Side-chain replacements in a minibinder against TusB

The target is the sulfurtransferase complex subunit TusB from Pseudomonadota.

Target sequence: MTLHLLSRMIETREVAALLNATLRPGDTCLFIQSGVYLAVNNRFGELFSSPVSETVNFRALADHVSARGLSDLLAPKIHTIDYTEFVTLSAENDKCITW

Starting binder sequence: SKSMKEKYMIALRKLEDNDNPEMAEALFASLAKQDSIDKEILKELEKLLEVYKPKVEYYKKHGEPNPDVEEIYRAIKDFIEQLKKKIEN

Co-folded model of the target and the binder:
């Protein structure tokens, strides 16, 4: 399985389409840095739809979310994690892709 | 099943395969919270530094600096220095 790091805003339809085409069931998508803005309810729903939104695991790095004041704005499917959980994801996934 | 020590060792090895500064940041932030660092983890960090130093020099020599590789190299070097200062005290 693959860990996908979303560290920046996705501003183009082409990148969004490639991301959705690359994601596989059971993959994890982790929002970090400025990428955490994609985890906010309206943006998340615009970027990810069924079946991706139903089959992919979505996480956000808690310190990066709270630093931006977004803790109460996350989409319901988003669960926050700490740095140790990030290490666990890195160790348990075969590949890591940064977007 | 896997211990945190095993997870750190696996993640450190994956770092050298991926050249991902965000993985380095997470690793070192997590390790920095530990009361002490296992000697095996320190040895792996030193090996990783030896991998990254020639990578940085290669990209610079060929006129194509790689900021991700440079960021990882600096992060490893600074973290090892921090750990060695703790051991001395």
């Amino acid at each position: 399985m693959t860990l996908h790091l979303l560290s920046r805003m996705i501003e183009t339809r082409e990148v969004a389409a490639l991301l959705n085409a690359t994601l596989r069931p059971g993959d994890t998508c982790l929002f970090i840095q400025s990428g955490v803005y994609l985890a906010v309810n309206n943006r998340f729903g615009e970027l990810f739809s069924s079946p991706v939104s139903e089959t992919v695991n979505f996480r956000a790095l808690a310190d990066h979310v709270s630093a931006r004041g977004l803790s109460d704005l996350l989409a319901p499917k988003i669960h926050t994690i700490d740095y140790t959980e990030f290490v666990t994801l890195s160790a348990e996934n075969d590949k890591c892709i940064t977007w | 099943s896997k211990s945190m020590k095993e997870k750190y060792m696996i993640a450190l090895r994956k770092l050298e395969d991926n050249d991902n500064p965000e993985m380095a940041e997470a690793l070192f932030a997590s390790l920095a919270k530990q009361d002490s660092i296992d000697k095996e983890i320190l040895k792996e960090l030193e090996k990783l530094l030896e991998v990254y130093k020639p990578k940085v020099e290669y990209y610079k020599k060929h006129g194509e600096p790689n900021p991700d590789v440079e960021e990882i190299y600096r992060a490893i070097k600074d973290f090892i220095e921090q750990l060695k200062k703790k051991i001395e005290n």

All structures and outcomes here are computed predictions, and none has been tested by experiment.

Mutant 1. If K14Y is introduced into the binder, binding is predicted to weaken greatly. In the starting design, K14 in helix 1 hydrogen-bonds to the backbone of target S90, A91 and N93, where a target helix runs into a loop. Such sites expose carbonyl oxygens that suit a lysine amino group. Tyrosine makes none of these bonds and only grazes target K95, so the loss probably reflects giving up polar contacts with little in return. The starting design remains the running best.

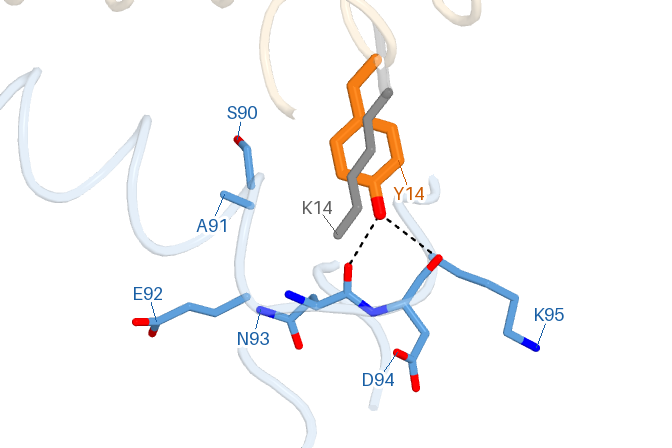
K14Y beside target residues S90 to K95, with the old side chain in gray, the new one in orange and the target's residues in blue. In every panel, a dashed line is a polar contact in that particular model; a bond that most other predictions lack is treated as absent in the text.

Mutant 2. Predicted binding after Y8L and I10V deteriorates sharply. Both replacements shrink side chains in helix 1, although binder position 8 still rests on target V87 and position 10 on target A91. In helix 2, binder S30 loses its contact with target Y83 and its hydrogen bond to target T84. Smaller side chains may cover the target helix less fully, but the two effects cannot be separated. Neither replacement is kept.

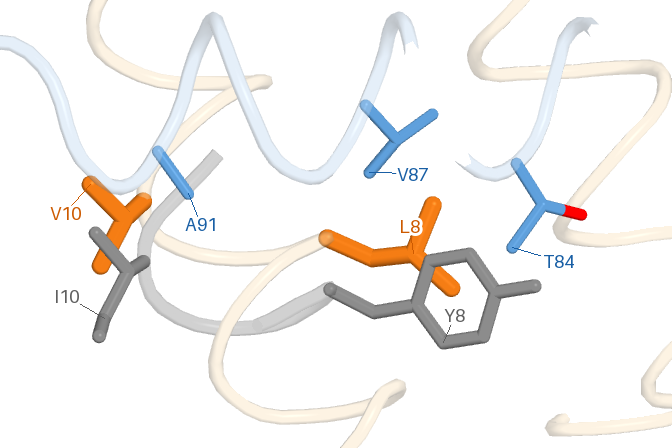
Y8L and I10V with target T84, V87 and A91.

Mutant 3. Modeling suggests that, with K14F and A26L, the binder retains about the same affinity. Binder F14 cannot make the hydrogen bonds of lysine, but it lies against target S90 and the stretch from N93 to C96. In helix 2, binder L26 keeps the alanine's contact with target F86 and exchanges target Y83 for I32. Binder E25 and S30 lose their hydrogen bonds to the target, while K7 and N18 each gain one. The gains and losses may roughly cancel, and the running best is unchanged.

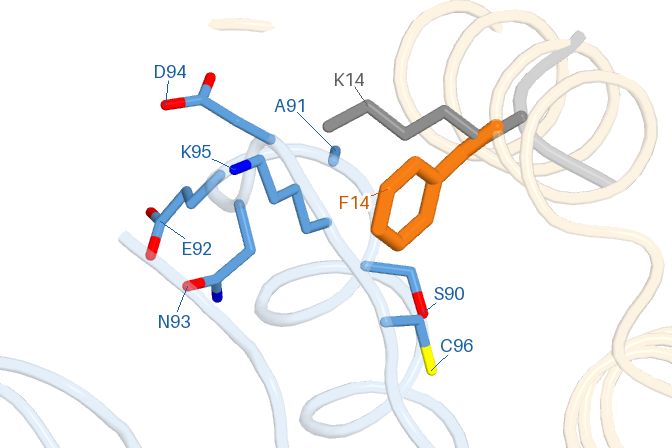
K14F with target residues S90 to C96.

Mutant 4. The predicted result of A29L is probably no real difference in affinity. Position 29, in the binder's helix 2, leans on target Y83 whether it holds alanine or leucine, and the larger side chain finds no additional partner. Small packing gains elsewhere come with lost hydrogen bonds, including that from binder E25 to target Y83. Extra bulk appears to offer little here, and alanine stays.

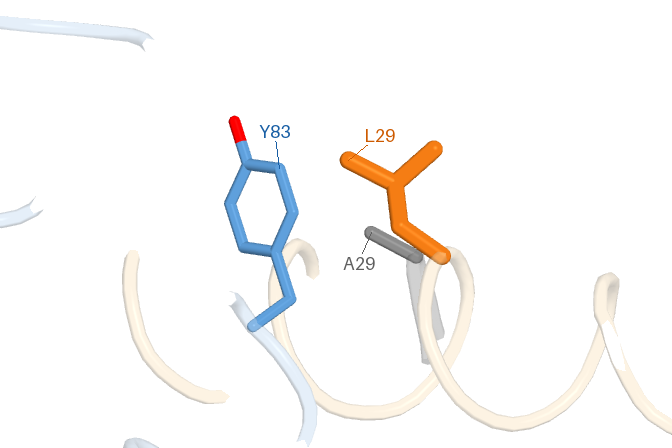
A29L beside target Y83.

Mutant 5. Grafting K7L and K14E onto the running best is predicted to loosen its grip severely. No reliable bound arrangement emerges, so only the old contacts can guide an explanation. Binder K7, in helix 1, lies across target T88 and A91, and binder K14 donates hydrogen bonds to the target backbone. A negatively charged glutamate cannot donate to carbonyl oxygens, and leucine lacks the reach and polar tip of lysine. Either replacement could be responsible, and both are dropped.

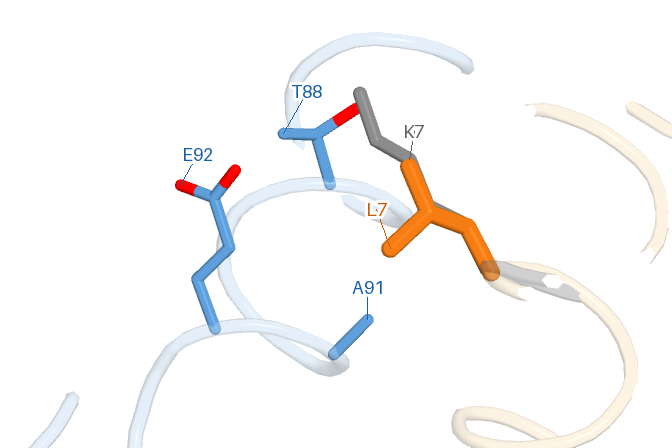
K7L near target T88, A91 and E92, with the mutant laid onto the earlier design's pose.

Mutant 6. The binder bearing K14H and L27V is predicted to engage the target more tightly than the running best does. Binder H14 preserves the hydrogen bonds to the backbone of target S90 and N93, loses that to A91, and adds packing against target S90 and C96. An imidazole offers both a donor and a flat ring, so it can combine the bonding seen with lysine and the packing seen with phenylalanine. In helix 2, the shorter V27 largely withdraws from target V87. The contacts make histidine the more plausible source of the gain, though the pair is not tested apart. This mutant becomes the running best.

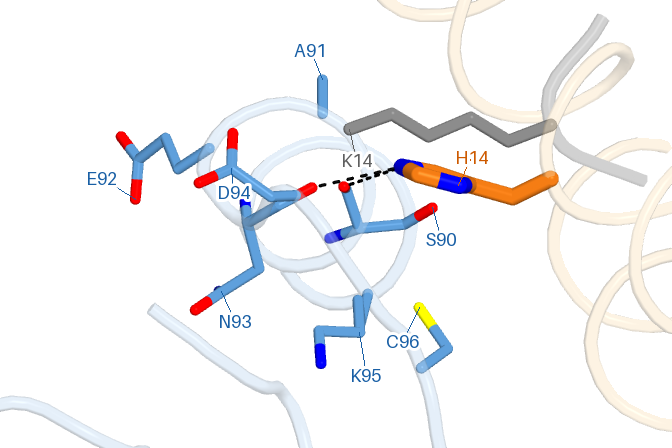
K14H with target residues S90 to C96.

Mutant 7. If E25P and A26G are introduced, binding is expected to become much weaker. In the running best, binder E25 both hydrogen-bonds to and packs against target Y83, and binder A26 sits on target F86. P25 keeps no lasting contact, G26 merely brushes target Y83, and the binder shifts on the target. Besides removing these contacts, adjacent proline and glycine residues may unsettle helix 2. Both replacements are discarded.

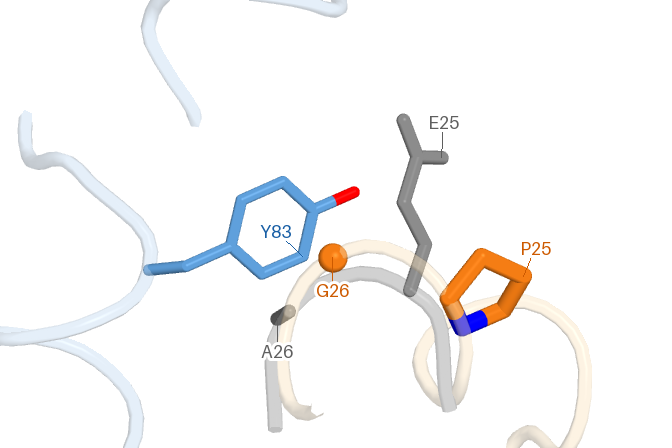
E25P and A26G near target Y83, with the old binder laid onto the new pose.

Mutant 8. Predicted binding after K2P and A26P improves. Position 2, in a loop at the binder's N terminus, goes from a glancing contact with target A91 to no steady contact. At binder position 26, alanine touches only target F86, whereas the proline ring nestles against target L61, Y83 and F86. Nearby, binder E22 gains a salt bridge to target R8 and contact with S7, and binder M23 reaches target L5 while leaving S90. Proline often disrupts helices, but here its compact nonpolar ring seems to suit a hydrophobic patch. A contribution from P2 cannot be excluded, and both replacements are carried forward.

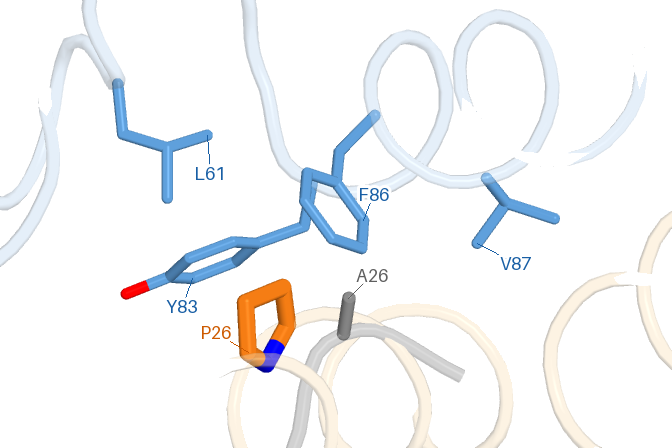
A26P with target L61, Y83, F86 and V87.

Mutant 9. Modeling suggests that, with V27S, the binder loses much of its affinity. In the current running best, binder V27 packs against target F86, while the serine mutant yields no trustworthy complex. A small hydroxyl-bearing side chain is a poor partner for a phenyl ring, which suggests that this part of helix 2 needs a nonpolar residue. Valine is retained.

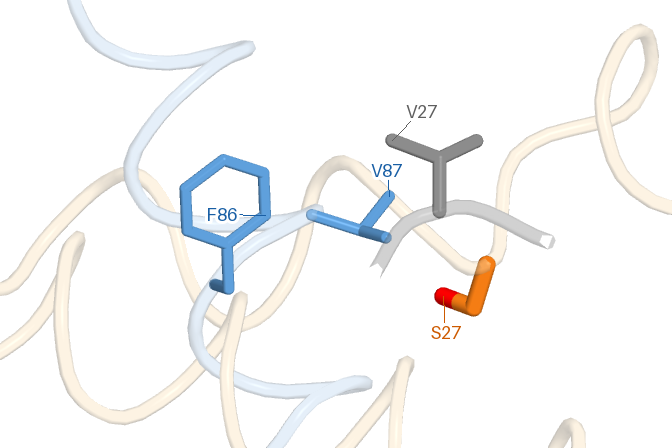
V27S near target F86 and V87, with the mutant laid onto the earlier design's pose.

Mutant 10. For N20L, the prediction is a probable gain in affinity. Binder N20, in the loop between helices 1 and 2, hydrogen-bonds to target T98. Leucine gives up that bond and packs against both C96 and T98 on the target's C-terminal strand. Target T98 still has a polar partner, because binder E22 now bonds to it, and binder H14 moves its packing from target D94 to K95. Covering the strand with a nonpolar side chain while a neighbor takes over the hydrogen bond plausibly explains the gain. L20 joins the running best.

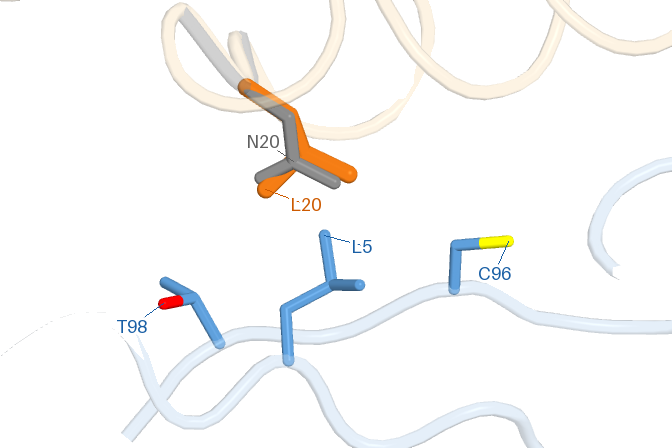
N20L with target L5, C96 and T98.

Mutant 11. Grafting L20I and E25L onto the running best loosens its predicted grip considerably. The binder shifts, and I20 lies on target I32, away from C96 and T98. Binder E25 had been hydrogen-bonding to target H64 and Y83; leucine cannot do so and makes no stable contact. In helix 1, binder M4 and K7 lose their hold on target T84 and T88. The cause could be isoleucine's branching close to the backbone, the missing carboxylate, or both. Neither replacement is adopted.

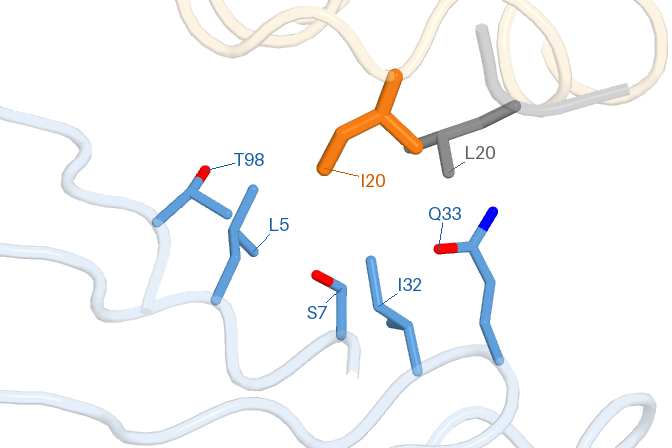
L20I with target L5, S7, I32, Q33 and T98, with the old binder laid onto the new pose.

Mutant 12. The binder bearing M23T and P26G is predicted to engage the target far less tightly than the running best does. Both replacements remove nonpolar bulk from helix 2, where M23 covers target L5 and F86, and P26 covers target L61, Y83 and F86. In a displaced pose, binder T23 hydrogen-bonds to target Q33 and touches H64, while G26 scarcely reaches target Y83. Binder H14 loses both of its bonds to the target backbone. The new polar contacts apparently do not compensate, and the running best stands.

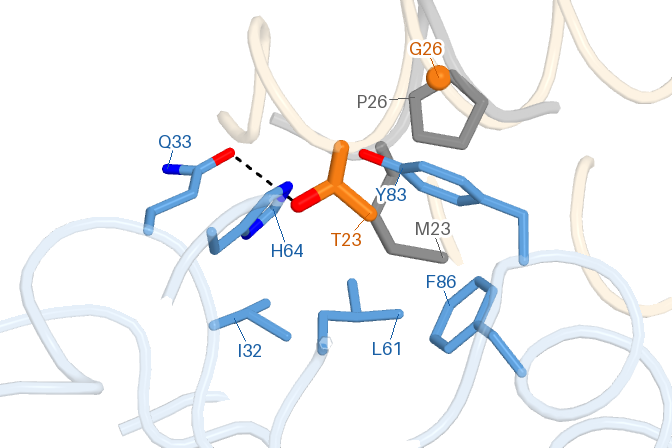
M23T and P26G with target I32, Q33, L61, H64, Y83 and F86, with the old binder laid onto the new pose.

Mutant 13. If P21S is introduced, predicted binding weakens greatly. Neither residue at this position, at the start of the binder's helix 2, makes steady contact with the target, so direct contacts do not explain the result. The pose nevertheless shifts, separating binder K7 from target T88 and binder H14 from target K95. Proline restricts the backbone and is common in the first turn of a helix, so it may hold the neighboring loop and helix in position. P21 is kept.

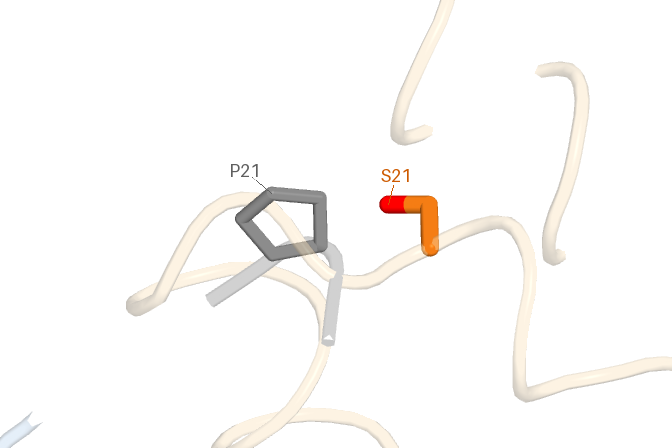
P21S, with no target residue close enough to be drawn.

Mutant 14. Predicted binding after A11L deteriorates severely. Binder A11, in helix 1, only lightly touches target V87 and S90, and with leucine the complex can no longer be modeled with confidence. A light contact need not mean there is room to fill. The alanine probably allows helix 1 to approach the target closely, in a space too tight for leucine. The replacement is rejected.

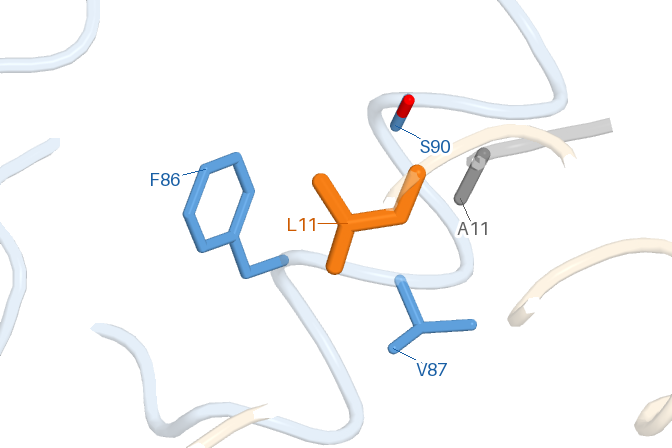
A11L with target F86, V87 and S90.

Mutant 15. Modeling suggests that, with A11L and M23T together, the binder loses a great deal of affinity. Again there is no dependable pose. Leucine may crowd target V87 and S90, while threonine shortens the side chain that spans target L5 and F86. Since A11L alone gives a similar result, this mutant says little about M23T beyond showing that it does not offset A11L. The running best is unchanged.

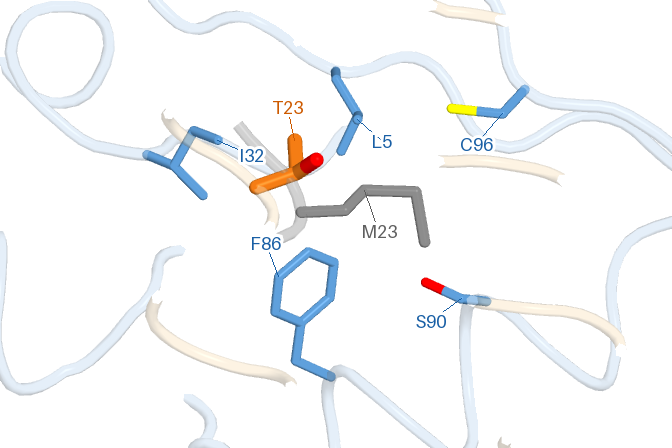
M23T with target L5, I32, F86, S90 and C96.

Mutant 16. For M23T alone, the prediction is a probable loss in affinity, though milder than in either pairing. Binder T23 still packs against target F86 but no longer reaches target L5, and binder H14 loses contact with target K95. Methionine's long, flexible, nonpolar side chain seems suited to bridging the target's helix and strand, a distance threonine cannot cover. M23 stays.

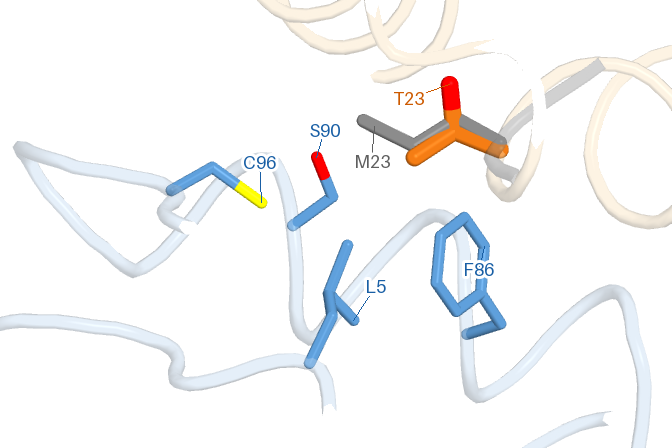
M23T with target L5, F86, S90 and C96.

Mutant 17. Grafting P26G alone onto the running best is predicted to loosen its grip. Without the ring, binder position 26 loses target L61 and F86 and only skims Y83. The pose shifts, and hydrogen bonds break between binder H14 and the target backbone and between binder K7 and target T88. The proline therefore seems to help seat the whole binder. M23T and P26G are each unfavorable alone, and their combination in mutant 12 fares worse than either. P26 is retained.

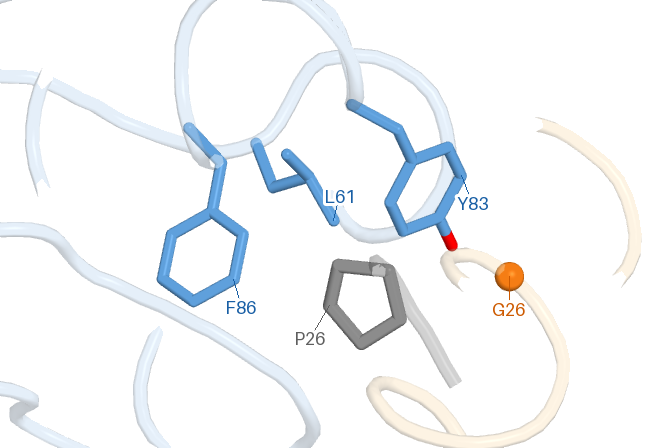
P26G with target L61, Y83 and F86.

The best design overall is mutant 10, which carries K2P, K14H, N20L, A26P and L27V. It is predicted to bind far better than the starting design, and its interface is modeled with confidence.

Final binder sequence: SPSMKEKYMIALRHLEDNDLPEMAEPVFASLAKQDSIDKEILKELEKLLEVYKPKVEYYKKHGEPNPDVEEIYRAIKDFIEQLKKKIEN

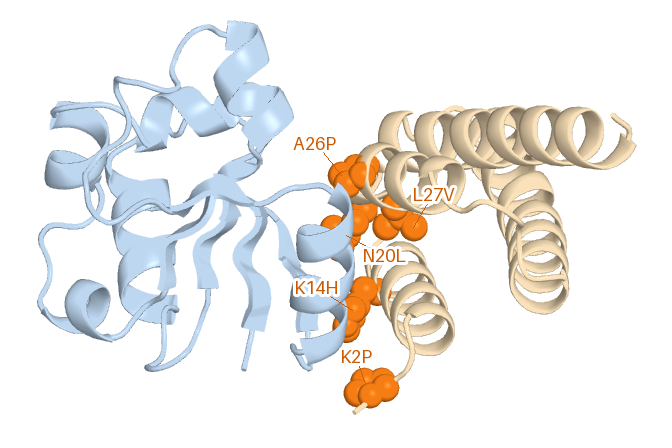
The final complex, with the target in pale blue, the binder in pale orange and the side chains that differ from the start as orange spheres.

The predictions favor a binder that covers the target helix from Y83 to A91 and the strands beside it. Around target F86, L5, L61 and Y83, they favor nonpolar side chains in helix 2: a long methionine at binder position 23, a compact proline at 26 and a valine at 27. Binder M4, K7, Y8 and I10 line target T84, V87, T88 and A91, with a small residue preferred at position 11. Leucine at binder position 20 suits target C96 and T98.

Polar contacts border this nonpolar center. Binder position 14 does best in a design with histidine, which bonds to the backbone of target S90 and N93 while packing on K95 and C96. The favored design also has hydrogen bonds from binder K7 to target T88, N18 to the backbone of target C96, E22 to target S7 and T98, E25 to target H64 and Y83, and S30 to target T84.

The predictions argue against leucine at binder position 11, tyrosine at 14, serine at 21 or 27, threonine at 23 and glycine at 26, and they show no benefit from leucine at 29. With less certainty, because these replacements are tested only in pairs, they also disfavor shrinking Y8 and I10, combining leucine at 7 with glutamate at 14, placing isoleucine at 20, and removing the carboxylate at 25.